Q: The target is 7,8-dihydroneopterin aldolase from Prevotellaceae.

Target sequence: MHIHPTEIRLSDLRFRAYHGVLPQERVVGNDYCVNLSLTLSAVADATYTDQLEGTVNYAEAYQIVQAEMAAPSALLEHVAQRILTRLFNRFDLVEKAAVEVIKINPPFSADGAKAAVCLTATR

Starting minibinder: NIPQDPESVRILAEIRRIGEEAGGRLDEEAIERILALFRRLAERHPDEETRMYVAQYQRRLERFRQ

A: All structures and effects on binding here are computed by a model, not measured.

Q: What do R16L and Y53A do in the first round?

A: Binder R16 lies against target Y18 and V27 and hydrogen-bonds to the V27 backbone, while binder Y53 rests on target V28 and P107. Predicted affinity decreases sharply, and no reliable pose emerges. Losing both a hydrogen-bond donor and an aromatic ring is the likely cause. The starting design remains the template, the best so far.

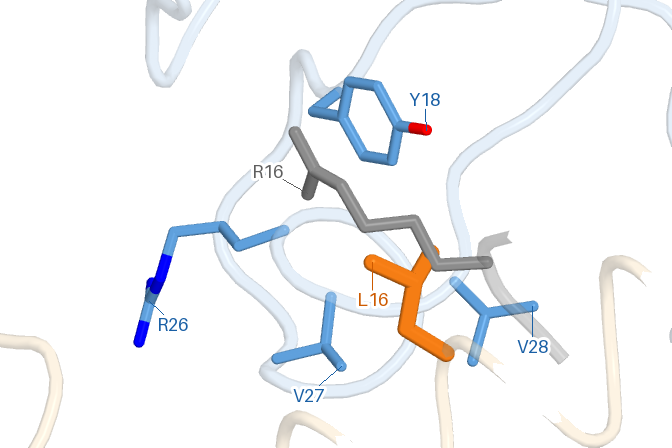
R16L near target Y18, R26, V27 and V28, with the old side chain gray, the new one orange and target residues blue. These views use one predicted model apiece and draw its polar contacts as dashes; the discussion ignores those that don't recur across predictions.

Q: What about D47E with E49A?

A: Binder D47, in a loop, hydrogen-bonds to target Q24. Binder E49, on helix 3, contacts target L22, P23 and Q24 and bonds to the backbone of Q24 and E25. This variant is a poorer predicted binder. E47 finds no lasting partner and A49 keeps only target Q24, so reduced contact with this patch may be responsible.

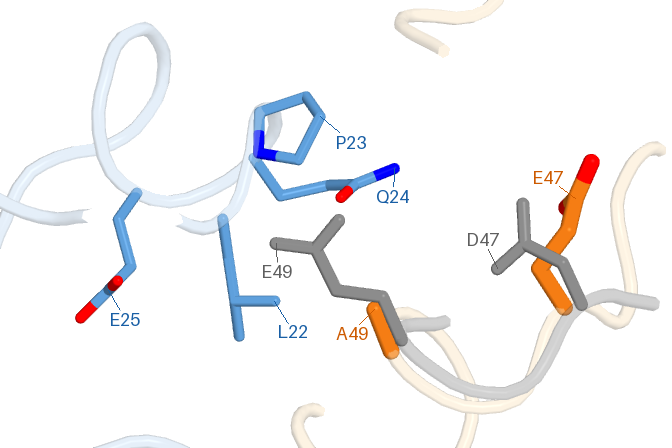
E49A and D47E beside target L22, P23, Q24 and E25.

Q: And G24H with R60N?

A: Binder G24, in a loop, grazes target D31, and binder R60, on helix 3, forms a salt bridge with target D111. The pair is expected to reduce affinity. H24 meets target R14, but N60 only brushes target P106, and binder R63 also loses its bridge to D111. Asparagine may be too short here, though neither edit is isolated.

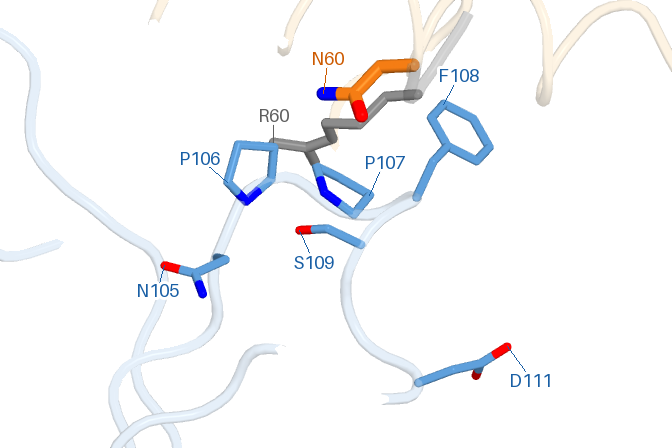
R60N with target N105 through S109 and D111.

Q: How do E20M and Y53W fare?

A: Binder E20, on helix 1, hydrogen-bonds to target Y18, and binder Y53 covers target V28 and P107. The edits are predicted to destabilize the complex. M20 only skims target R16 and Y18, while W53 shifts to target Q24. Methionine cannot replace the carboxylate's bond, and the larger ring may not fit where tyrosine sits.

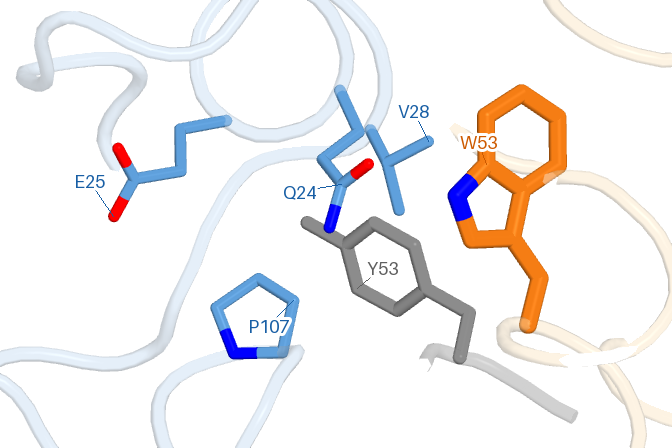
Y53W among target Q24, E25, V28 and P107.

Q: What happens with R16M, L41T and E49N?

A: Binder R16 and E49 both bond to target backbone, and binder L41, on helix 2, just reaches target Q24. The result is a far poorer predicted binder, with no dependable placement. Disturbing both backbone anchors together could explain it.

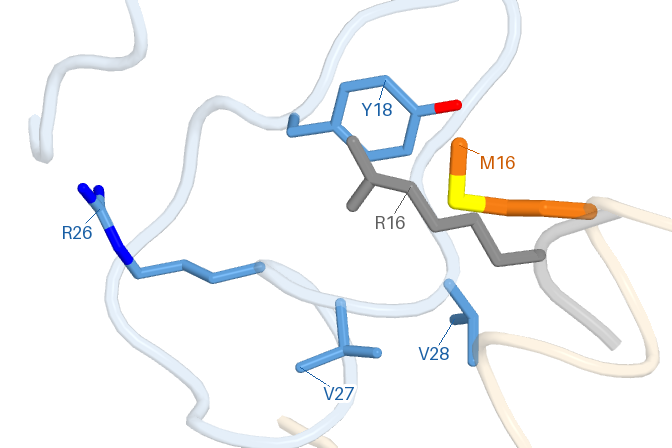
R16M overlaid on the template's pose, near target Y18, R26, V27 and V28.

Q: Suppose the edits are E20I, Q56D and R60D.

A: Binder E20 bonds to target Y18, binder Q56 to the backbone of target N105 and P106, and binder R60 pairs with target D111. Predicted affinity decreases greatly, and the pose is uncertain. The new aspartates plausibly repel target D111 and cannot donate hydrogen bonds to backbone carbonyls, while isoleucine cannot bond to Y18.

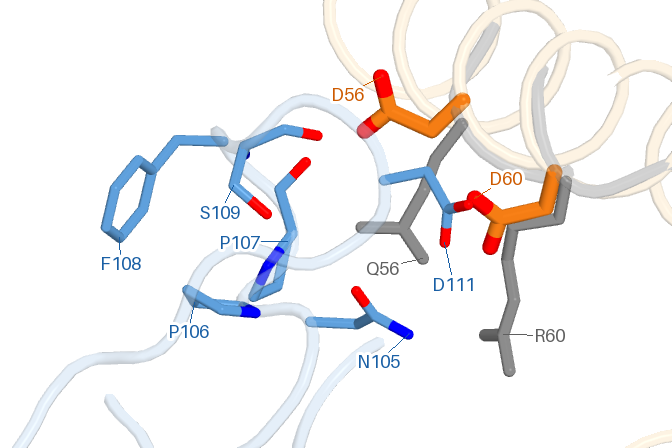
Q56D and R60D overlaid on the template's pose, with target N105 through S109 and D111.

Q: What about E20D and E62D?

A: Binder E20 touches and bonds to target Y18, whereas binder E62 has no regular partner. Predicted affinity is about unchanged, so the template stays. D20 still bonds to Y18 and D62 remains free, suggesting that a shorter acid can serve at position 20.

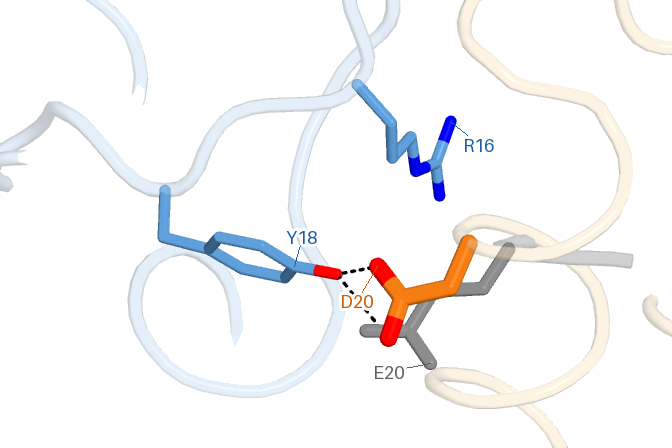
E20D next to target R16 and Y18.

Q: What does R16A do alone?

A: It removes the helix 1 arginine that spans target Y18 and V27. This design is expected to be a much weaker binder. A16 makes only glancing contact with target V27 and V28, and the backbone bond is gone. This isolates binder R16 as important, probably for both its reach and its hydrogen-bonding tip.

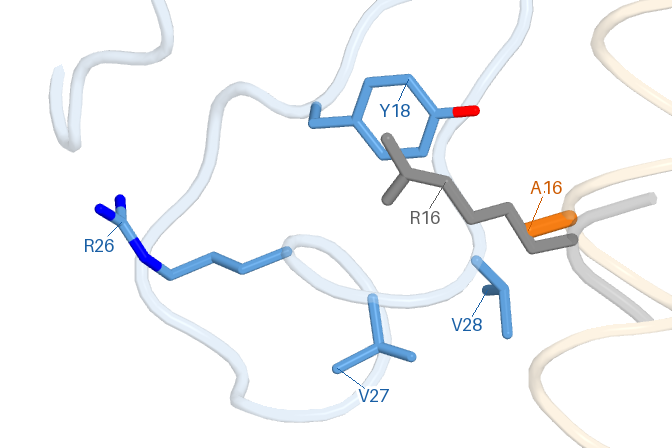
R16A facing target Y18, R26, V27 and V28.

Q: And G19A alone?

A: Binder G19, on helix 1, faintly touches target R16. Predicted affinity increases, and this becomes the template. A19 lightly contacts target R16 and V28, while binder F38 loses V28. These contacts hardly explain the gain; alanine may simply steady the helix.

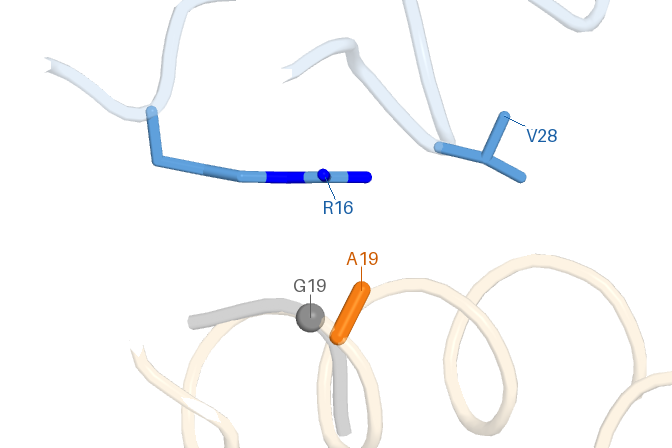
G19A near target R16 and V28.

Q: How about E48A, E49I and Q56N?

A: Binder E48 has no lasting contact, binder E49 holds target L22 through E25, and binder Q56 here bonds to the backbone of target N105, P106 and S109. The combination is predicted to destabilize the complex severely. A48 stays free, I49 touches only target Q24, and N56 bonds only to target P106. Binder R16 also loses packing against target V27. The losses may add up, but no single edit can be blamed.

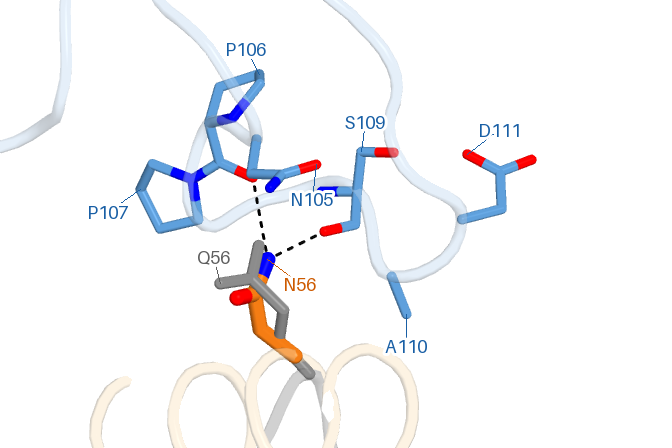
Q56N with target N105, P106, P107, S109, A110 and D111.

Q: What comes of A19G, E29D and E49I?

A: Binder A19 grazes target R16 and V28, binder E29 on helix 2 has no regular partner, and binder E49 again holds target L22 through E25. This is a better predicted binder and the new template, with glycine restored at 19. I49 nestles against target L22, Q24 and F108, while D29 stays free. Binder R16 gains a bond to the backbone of target R26, and binder R25 a salt bridge to target D12. Isoleucine may suit its nonpolar neighbors, but it also appears in the previous round, so context seems to matter.

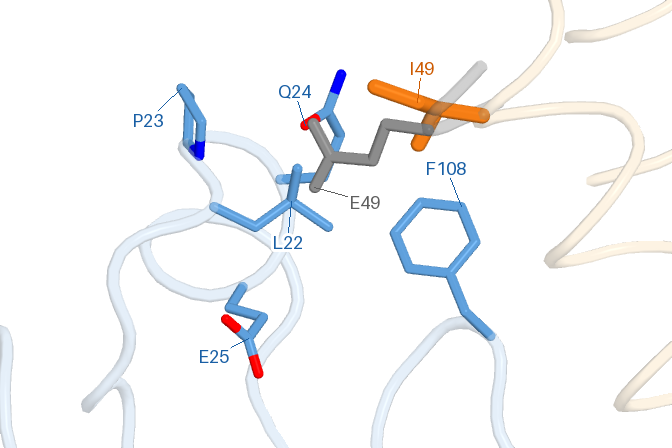
E49I among target L22, P23, Q24, E25 and F108.

Q: What does Q56N do by itself?

A: In this template, binder Q56 bonds to target S109 and the backbone of N105 and P106. Predicted affinity stays about level, and the edit is not kept. N56 bonds to the backbone of target P106 and S109, so the shorter amide apparently does a similar job.

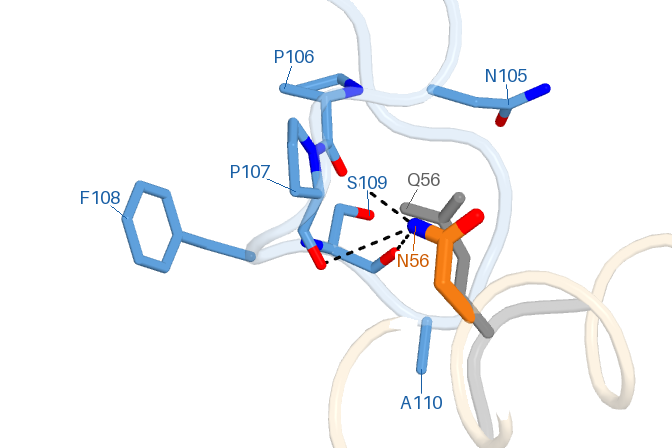
Q56N alongside target N105 through A110.

Q: And R16Y, G19V and M52A?

A: Binder R16 lies on target Y18 and bonds to the backbone of R26 and V27. Binder G19 skims target R16, and binder M52 contacts target F108. These edits are expected to reduce affinity drastically, leaving no trustworthy pose. Judging from R16A, losing the arginine could suffice, though the other edits may contribute.

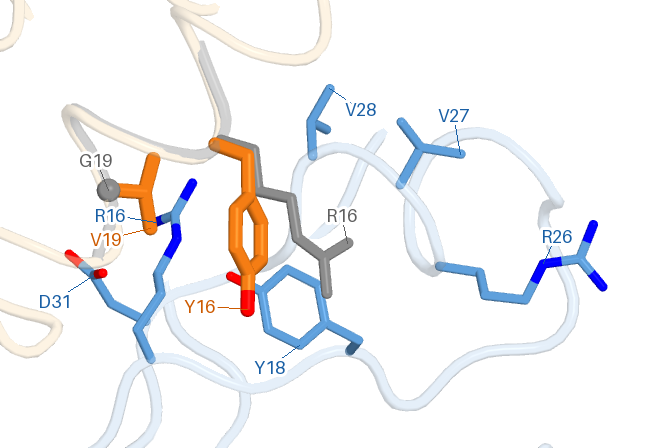
R16Y and G19V overlaid on the template's pose, with target R16, Y18, R26, V27, V28 and D31.

Q: What if Q56N comes with R60Q?

A: Binder Q56 bonds to target N105, P106 and S109, and binder R60 now rests against target N105 with no salt bridge. The pair is predicted to stabilize the complex, and both edits enter the template. N56 bonds to the backbone of target P106, Q60 touches and hydrogen-bonds to target N105, and binder R63 also bonds to N105. Since Q56N alone is neutral, R60Q probably supplies the gain, perhaps by placing an amide within reach of N105.

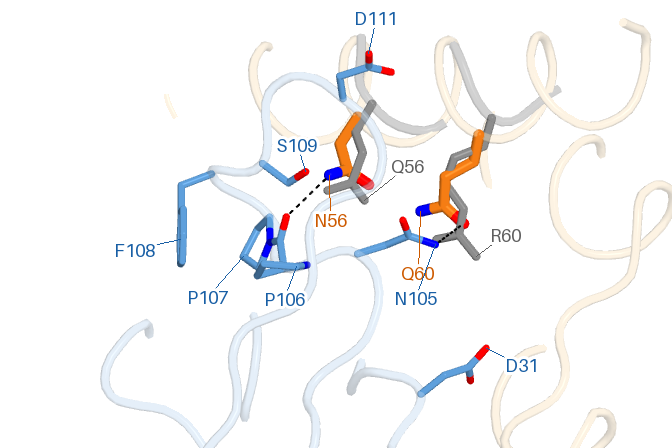
Q56N and R60Q with target D31, N105 through S109, and D111.

Q: How do E21A, I49T and T50N fare?

A: Binder I49 sits against target L22 and Q24, while binder E21 and T50 have no persistent contacts. Predicted affinity is essentially the same, and the template stands. T49 keeps only target Q24, and A21 and N50 stay free, suggesting that position 49 can spare its L22 contact.

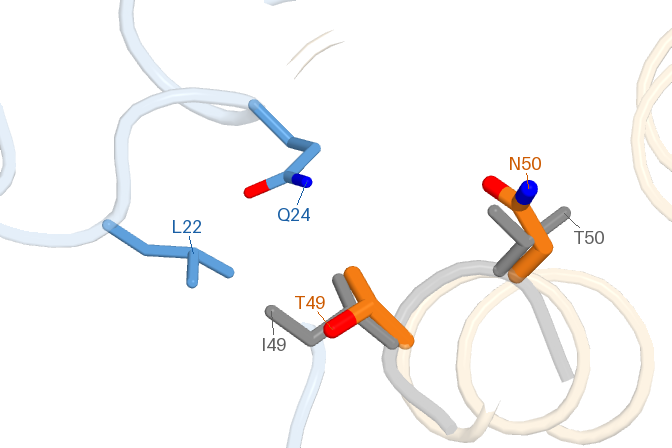
I49T and T50N near target L22 and Q24.

Q: What about E20Y, N56Q and Y57M?

A: Binder E20 bonds to target Y18, binder N56 to the backbone of target P106, and binder Y57 brushes target R16. The variant is expected to be a far weaker binder, and its placement is unresolved. Glutamine works at 56 in earlier templates, so suspicion falls on E20Y or Y57M.

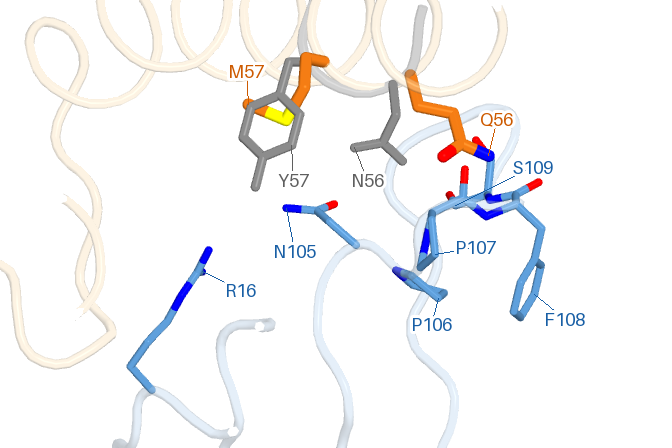
N56Q and Y57M overlaid on the template's pose, with target R16 and N105 through S109.

Q: Which design is best overall?

A: The template carrying E29D, E49I, Q56N and R60Q. It is a far better predicted binder than the start, with a confidently modelled interface.

Final sequence: NIPQDPESVRILAEIRRIGEEAGGRLDEDAIERILALFRRLAERHPDEITRMYVANYQRQLERFRQ

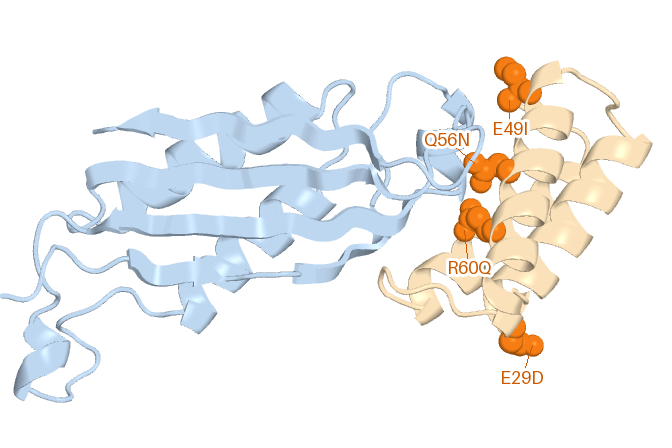
The final complex, with the target pale blue, the binder pale orange and side chains that differ from the start as orange spheres.

Q: What does this target want from a binder?

A: The predictions most clearly favor arginine at binder position 16, lying on target Y18 and bonding to the backbone of target R26 and V27. They also favor an acid at 20 to bond with target Y18. In the final model, binder I2, I15, F38, M52 and Y53 provide nonpolar cover around target V27, V28, P107 and F108, though none is tested alone.

On helix 3, the predictions favor an amide at 56 for the backbone around target P106, and glutamine at 60 for target N105, with binder R63 pairing with target D111. Isoleucine or threonine serves at 49, against target Q24. Above all, they argue against replacing binder R16. Combined edits also caution against removing the acid at 20, swapping binder Y53 for alanine or tryptophan, and putting acids at 56 and 60.